Tuning a nanobody against a DUF4258 domain-containing protein

The target is a DUF4258 domain-containing protein from the DPANN group of archaea, and the sequence used may be a single domain of it. Its binding site combines a helical stretch rich in positive charge, strands bearing isoleucines and lysines, and a loop displaying a phenylalanine beside an aspartate.

Target sequence: MDIIYSDHAKKRMRQRGVTELEIEHILSHAMYIKKSFDGTKEAAGIVKHRAVRIKFIEIENYIKIITVM

Starting nanobody (VHH): QLQLQESGPGLVKPSETLSLTCTVSGGSSSSGLYILSWIRQPPGKGLEWIGSILYSGETYYNPSLENRVTISVDTSKNQFSLKLSSVTAADTAVYYCWRNEDSDDSPEPKTYRGQGTLVTVSS

The two are predicted to dock like this:
Amino acid sequence: MDIIYSDHAKKRMRQRGVTELEIEHILSHAMYIKKSFDGTKEAAGIVKHRAVRIKFIEIENYIKIITVM
Amino acid sequence: QLQLQESGPGLVKPSETLSLTCTVSGGSSSSGLYILSWIRQPPGKGLEWIGSILYSGETYYNPSLENRVTISVDTSKNQFSLKLSSVTAADTAVYYCWRNEDSDDSPEPKTYRGQGTLVTVSS
């Protein structure tokens, strides 16, 4: 499954020092995944001793990363 | 202080199209991400997400409704709208518009919610 990053997500990743490999790890080994009322999902994990949350949407052929928190 | 206000008919006949507008006022710049969403709450039930539109113009719909839903934006009027076709009594609900922002200047997203408007589907 392909992962596509929005421009906003890329900017947040640079600001917070989160790499694409770390995003992939969290999506595969999330502490939790929950649905939000806006139709997106949130996956959470720990990266370098800090919590990282990923807002994303699952689409037929790919996952789109909306933002990183 | 950004505000959202739903508007539209409170009564819709079965088989017709429910049409609502959300007007966004008091907002400022377009920096960062925002998501505009329609959500509803049928009487005595929980919230149900209808669909969303991203700042990019891309739309996402609840699969259970996607055949009947259109969400669109009129940027010249700071409005976004919901059209839900072929309504039945099951579509009676309080309809809300929500806006989620993820600004470059804030560590946490901010959610703005309209007050909601009741739409009754009845003959």
């Amino acid at each position: 499954m392909d992962i596509i990053y929005s421009d906003h997500a890329k900017k947040r990743m640079r600001q917070r020092g989160v790499t694409e490999l770390e995003i992939e790890h969290i999506l595969s080994h999330a502490m939790y995944i929950k649905k939000s009322f806006d139709g997106t999902k949130e996956a959470a994990g720990i990266v370098k001793h800090r919590a990282v949350r990923i807002k994303f949407i699952e689409i037929e052929n790919y996952i789109k990363i909306i933002t990183v928190m | 202080q950004l505000q959202l206000q739903e508007s539209g008919p409170g009564l819709v006949k079965p088989s017709e199209t429910l049409s609502l507008t959300c007007t966004v006022s008091g907002g400022s710049s377009s920096s960062g991400l925002y998501i505009l969403s329609w959500i509803r709450q049928p009487p005595g039930k929980g919230l149900e997400w209808i669909g969303s539109i991203l700042y990019s113009g891309e739309t996402y719909y609840n699969p259970s409704l996607e055949n009947r839903v259109t969400i669109s934006v009129d940027t010249s009027k700071n409005q976004f709208s919901l059209k839900l076709s072929s309504v039945t009594a099951a579509d009676t609900a309080v309809y809300y518009c929500w806006r989620n922002e993820d600004s470059d200047d804030s560590p946490e997203p901010k959610t703005y919610r309209g007050q909601g408007t009741l739409v009754t589907v009845s003959s």

All structures and changes in binding here come from computation, not experiment. Numbering runs sequentially along each chain and follows no antibody scheme. Every mutation is in the nanobody, whose binding loops are CDR1, CDR2 and CDR3, and each variant is compared with the parent sequence, the best design so far.

1. Y60E replaces CDR2 Tyr60, which rests against target Ile57 and Ile59. Predicted affinity falls. The variant has no reliably modelled pose, but a charged glutamate is probably a poor substitute for an aromatic ring on this hydrophobic patch.

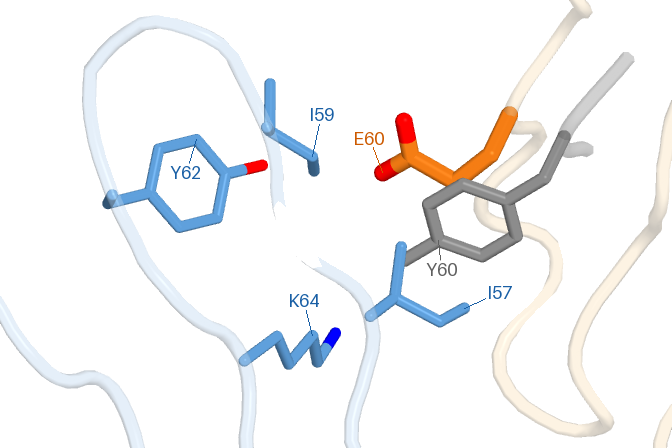
Y60E beside target Ile57, Ile59, Tyr62 and Lys64, with the old side chain gray, the new one orange and target residues blue. Throughout, dashed lines are the polar contacts of just the one model drawn; the text goes by what most predictions agree on, which may be fewer bonds.

2. G32V changes CDR1 Gly32, which grazes target His8, and S52H changes CDR2 Ser52, which hydrogen-bonds to the backbone of target Asp38. The pair lowers predicted affinity. Histidine may be too bulky to keep that bond, or valine may strain CDR1.

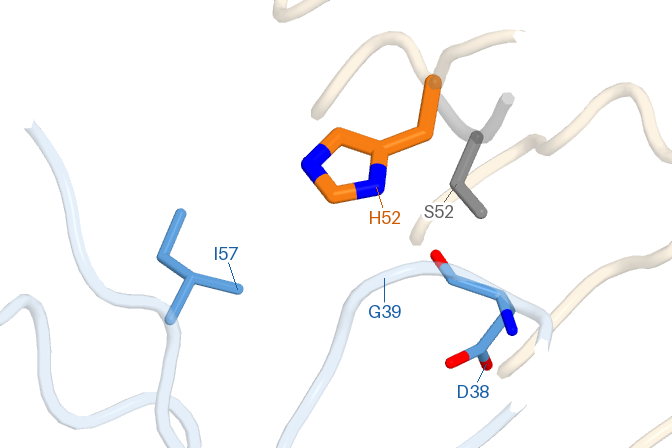
S52H with target Asp38, Gly39 and Ile57.

3. S56D puts an acid at CDR2 Ser56, which has no lasting contact with the target. Predicted affinity rises, and this variant becomes the parent sequence. Asp56 forms a salt bridge with target Lys64, the likely source of the gain. Nearby, binder Leu54 now packs against that lysine and binder Glu58 hydrogen-bonds to target Tyr62. Binder Tyr60 leaves target Ile59 and gains a hydrogen bond to the target's Asp38 backbone.

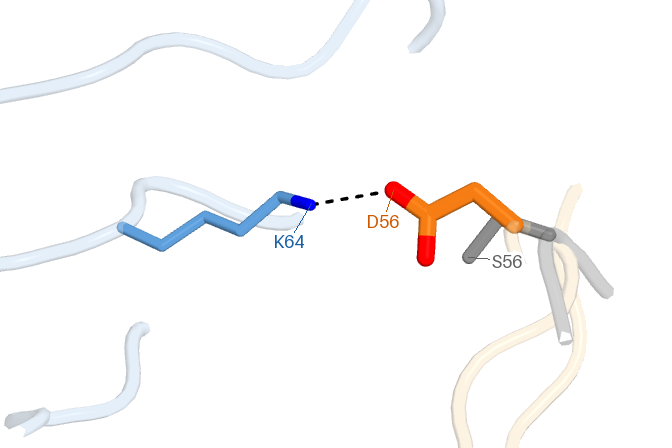
S56D with target Lys64.

4. S52H is paired with N100E in CDR3. Both Ser52 and Asn100 hydrogen-bond to target Asp38, the serine to its backbone. Predicted affinity falls sharply. Glutamate would set one negative charge beside another, a plausible cause, though histidine may contribute.

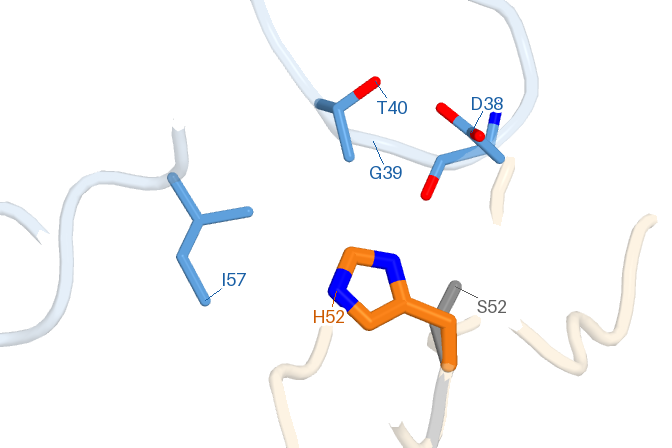
S52H, laid onto the earlier design's pose, with target Asp38, Gly39, Thr40 and Ile57.

5. G32K places lysine at Gly32, which only brushes target His8. The result is a fall in predicted affinity. So faint a contact explains little; perhaps the loop needs glycine's flexibility, or the target's basic helix repels lysine.

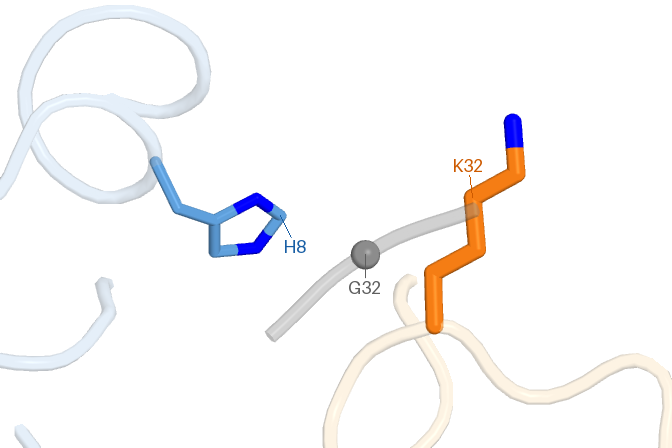
G32K with target His8.

6. N100D alters the asparagine bonded to target Asp38, while D104G removes the CDR3 aspartate that forms a salt bridge with target Lys11. Predicted affinity falls steeply. The variant probably both adds a repulsion and loses an attraction, and their shares cannot be separated.

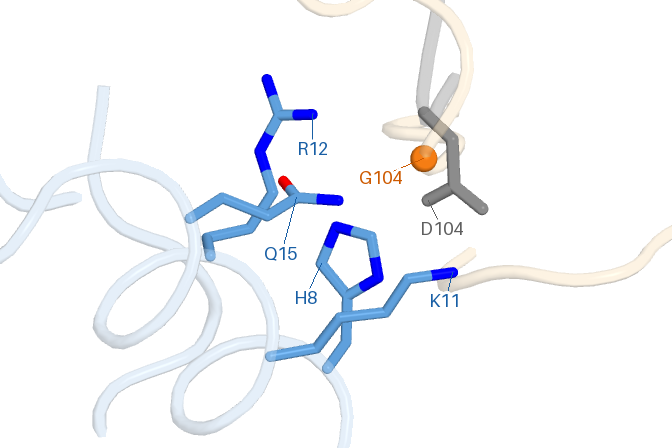
D104G with target His8, Lys11, Arg12 and Gln15.

7. L33T and S37R both lie in CDR1, where Leu33 nestles against target His8 and Ile66, and Ser37 against target Asp38. A large fall in predicted affinity follows. Threonine offers less hydrophobic surface, and arginine, despite its complementary charge, may not fit where serine did.

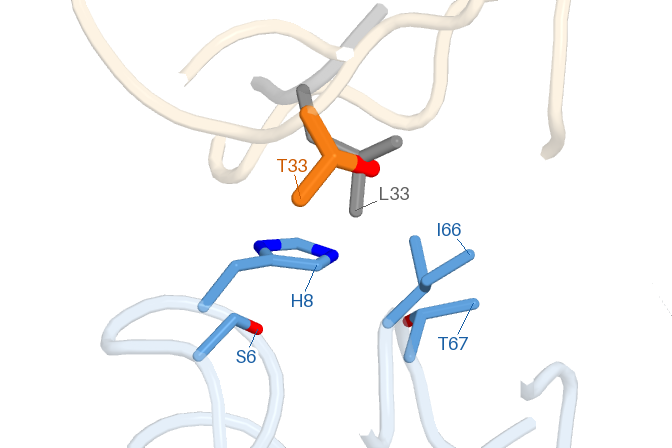
L33T with target Ser6, His8, Ile66 and Thr67.

8. E58R reverses the charge of CDR2 Glu58, which touches target Ile59, hydrogen-bonds to Tyr62 and forms a salt bridge with Lys64. Predicted affinity falls far below that of the parent sequence. Repulsion between arginine and the target lysine is a likely reason.

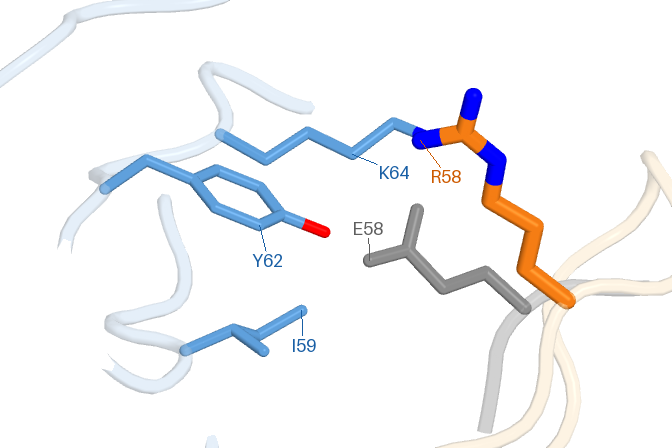
E58R with target Ile59, Tyr62 and Lys64.

9. L33F enlarges the leucine lying against target His8 and Ile66. Predicted affinity holds about level, so the parent sequence stays. Phe33 keeps those partners and reaches target Thr67, and binder Pro107 gains a backbone hydrogen bond to target Arg53. Binder Ile35, however, loses contact with target Ile66, which may offset the gains.

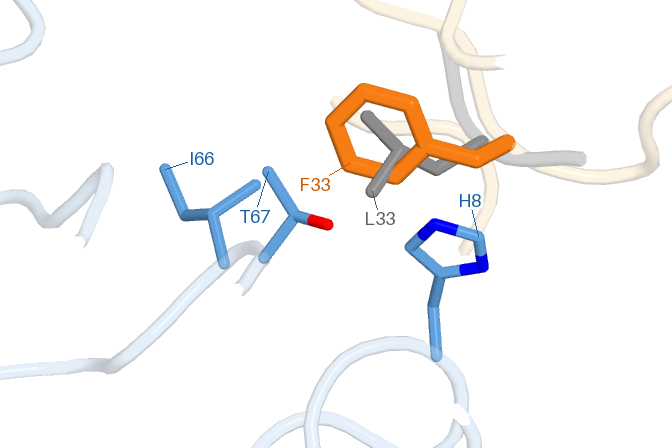
L33F with target His8, Ile66 and Thr67.

10. L33V shortens that same leucine beside target His8 and Ile66, and L54W enlarges CDR2 Leu54, which leans on target Lys64. Together they lower predicted affinity greatly. Valine might leave a gap, or tryptophan might crowd the target strand.

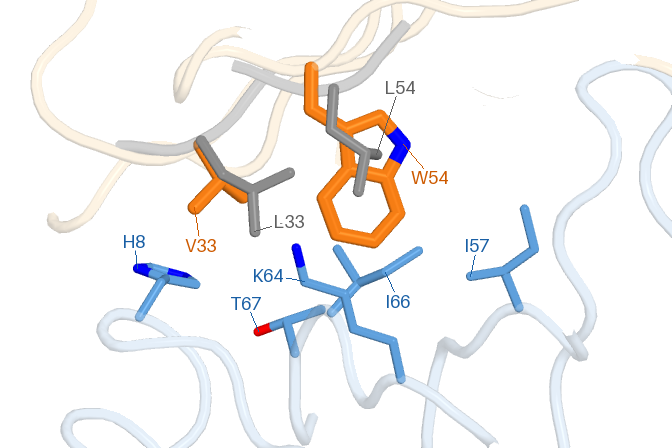
L54W and L33V with target His8, Ile57, Lys64, Ile66 and Thr67.

11. G32A adds a methyl group to Gly32, at the edge of target His8, while L54S replaces the leucine against target Lys64. Predicted affinity falls heavily. Serine probably cannot cover the lysine's hydrocarbon stem, although losing the glycine could also matter.

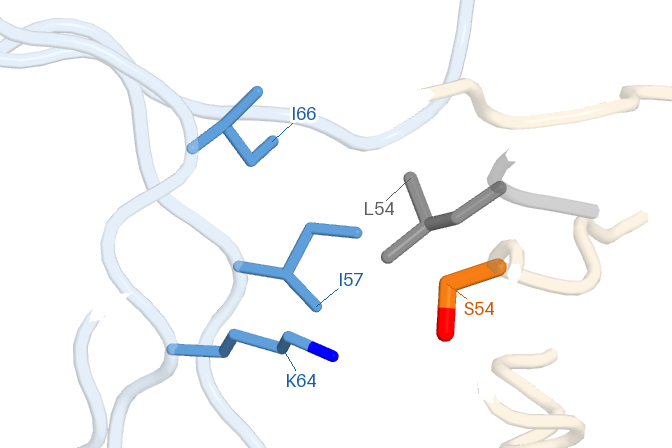
L54S with target Ile57, Lys64 and Ile66.

12. S37H replaces the serine next to target Asp38. Alongside it, D102S changes CDR3 Asp102, which hydrogen-bonds to target His8 and Thr67 and forms a salt bridge with Arg12. The fall in predicted affinity is large. Serine lacks the charge and reach that this network seems to need, and histidine may be cramped at position 37.

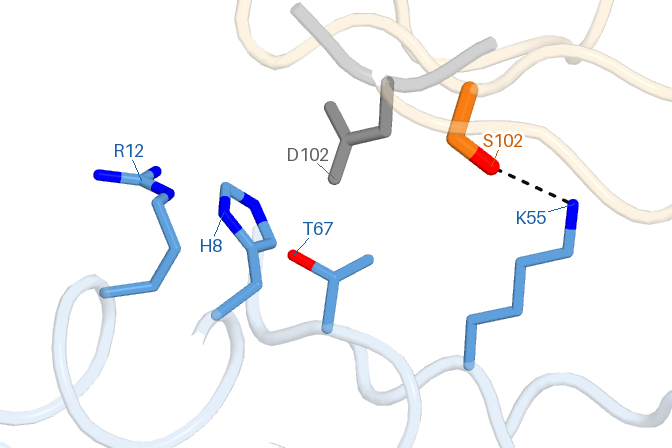
D102S with target His8, Arg12, Lys55 and Thr67.

13. L54F and E58D change residues that both meet target Lys64, with Glu58 also contacting target Ile59 and Tyr62. Predicted affinity falls sharply, conservative as the mutations look. Shape may be responsible, through either a bulkier ring or a misplaced carboxylate.

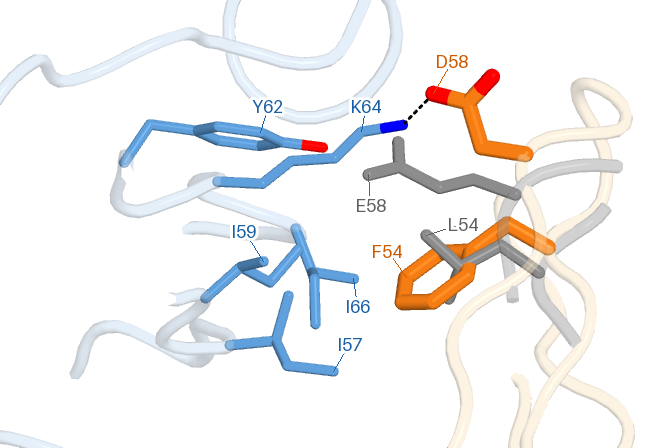
E58D and L54F with target Ile57, Ile59, Tyr62, Lys64 and Ile66.

14. N100E, now alone, replaces the asparagine that hydrogen-bonds to target Asp38. Predicted affinity falls by a wide margin, consistent with repulsion between neighboring acids. This mutation could account for the loss in variant 4 without help from S52H.

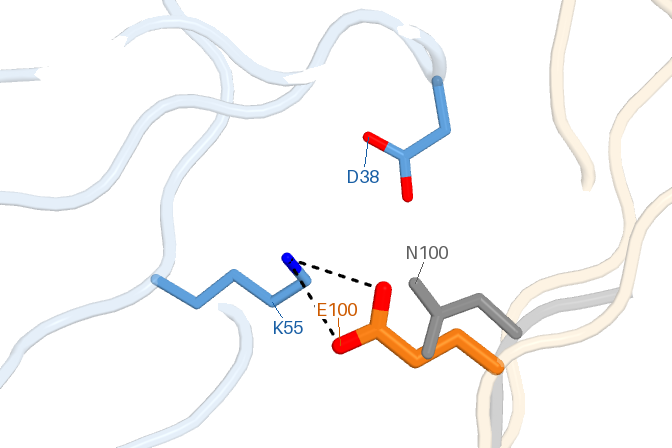
N100E with target Asp38 and Lys55.

15. Y55F removes the hydroxyl of CDR2 Tyr55, which skims target Ser6, Asp7 and His8, and N100I replaces the asparagine bonded to target Asp38. This variant falls far in predicted affinity. Isoleucine may leave the target aspartate without a polar partner, though a role for the hydroxyl cannot be excluded.

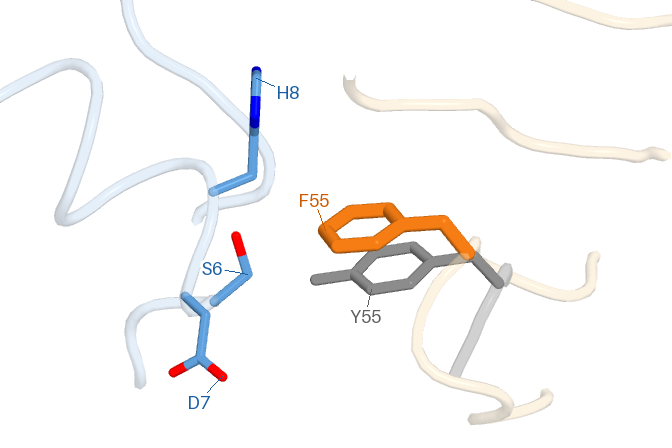
Y55F with target Ser6, Asp7 and His8.

16. E58S puts a small neutral residue in place of the glutamate contacting target Ile59, Tyr62 and Lys64. Predicted affinity is essentially unchanged, and the mutation is not kept. Ser58 retains only a hydrogen bond to that lysine. The glutamate's salt bridge thus seems dispensable, perhaps because binder Asp56 already supplies a countercharge.

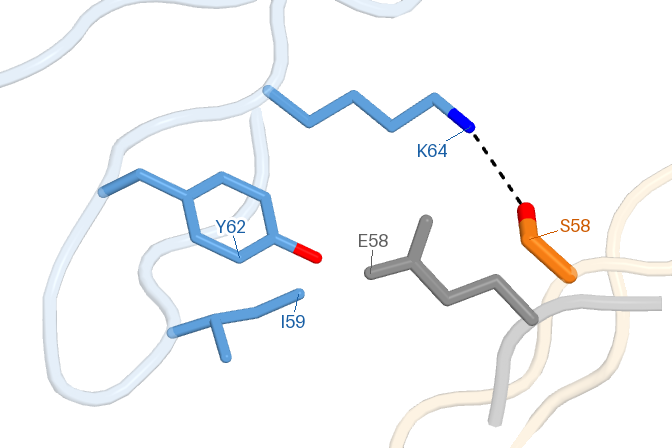
E58S with target Ile59, Tyr62 and Lys64.

17. L33F is combined with S106D in CDR3. Leu33 sits against target His8 and Ile66, while Ser106 scarcely reaches target Arg12. Predicted affinity rises greatly, and both mutations enter the parent sequence. Phe33 adds contacts with target Lys55 and Thr67, and binder Asn100 shifts its hydrogen bond from target Asp38 to Lys55. Since L33F alone was neutral, S106D appears to matter, by itself or in partnership. Yet Asp106 makes no stable contact, so longer-range attraction to the basic helix is only a possible explanation.

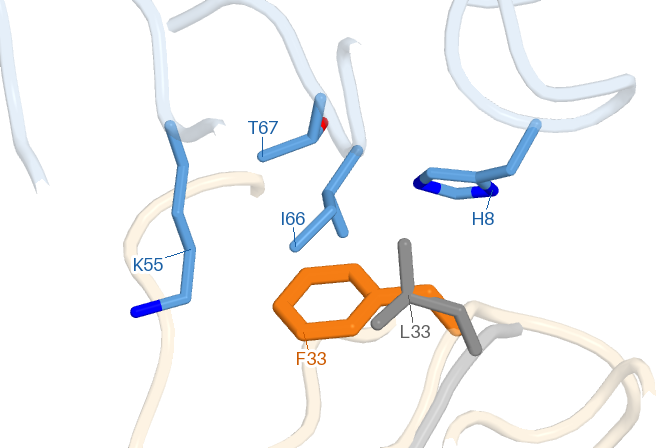
L33F with target His8, Lys55, Ile66 and Thr67.

18. E58F replaces the glutamate bonded to target Tyr62 and Lys64, and S103D changes CDR3 Ser103, whose backbone hydrogen-bonds to target Arg12. Predicted affinity rises, and both are carried forward. Phe58 lies across target Ile57, Ile59 and Lys64, while Asp103 keeps the backbone bond. Binder Ile35 takes over from Phe33 and Asn100 in contacting target Lys55, and binder Asp56 loses its salt bridge. The gain could reflect hydrophobic burial, extra negative charge near the helix, or both.

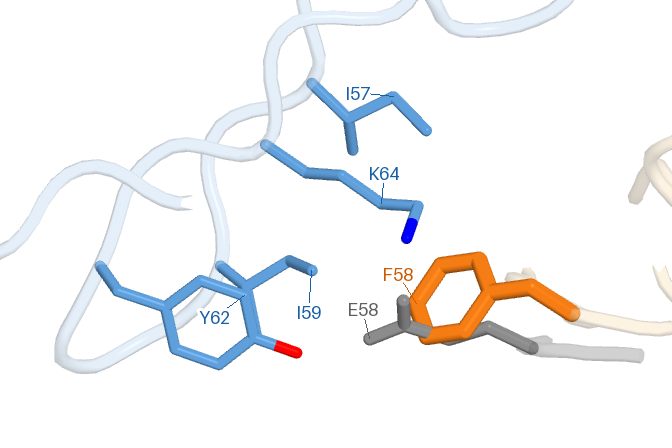
E58F with target Ile57, Ile59, Tyr62 and Lys64.

The best design is variant 18, which carries L33F, S56D, E58F, S103D and S106D and has far higher predicted affinity than the start.

Final sequence: QLQLQESGPGLVKPSETLSLTCTVSGGSSSSGFYILSWIRQPPGKGLEWIGSILYDGFTYYNPSLENRVTISVDTSKNQFSLKLSSVTAADTAVYYCWRNEDDDDDPEPKTYRGQGTLVTVSS

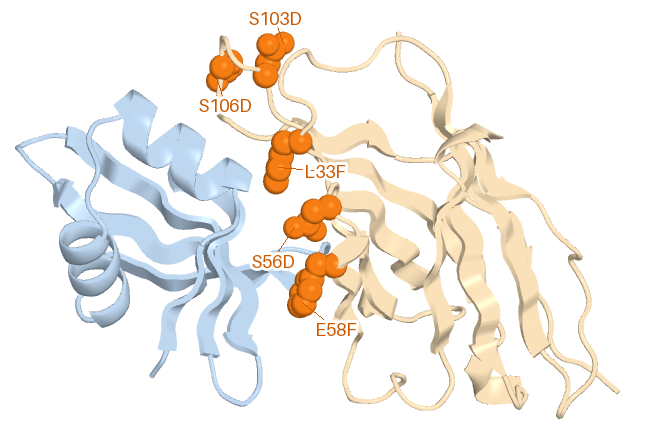
The whole final complex, with the target pale blue, the binder pale orange and side chains that differ from the start as orange spheres.

Against this target, the predictions favor an acidic CDR3 facing the basic residues. Binder Asp102 and Asp104 form salt bridges with target Arg12, Asp104 also reaches target Lys11, and binder Glu108 pairs with target Arg53. An aspartate at binder position 56 also helps when introduced, although its salt bridge does not persist.

Elsewhere they favor hydrophobic and aromatic side chains: binder Phe33 against target His8 and Ile66, Leu54 against target Lys64 and Ile66, and Phe58 and Tyr60 over the patch around target Ile57. The nanobody's framework residues Ile39, Leu47 and Trp49 join its Trp98 around target Phe37, though no variant tests them.

The modelled interface also favors keeping binder Gly32, small serines at 37 and 52, and a neutral, polar Asn100, with the evidence for the serines coming only from paired mutations. The clearest things to avoid are glutamate at binder positions 60 and 100, arginine at 58 and lysine at 32. Variants that remove the acid at 102 or 104, shrink residue 33 or replace Leu54 also lose predicted affinity, but each carries a second mutation that may share the blame.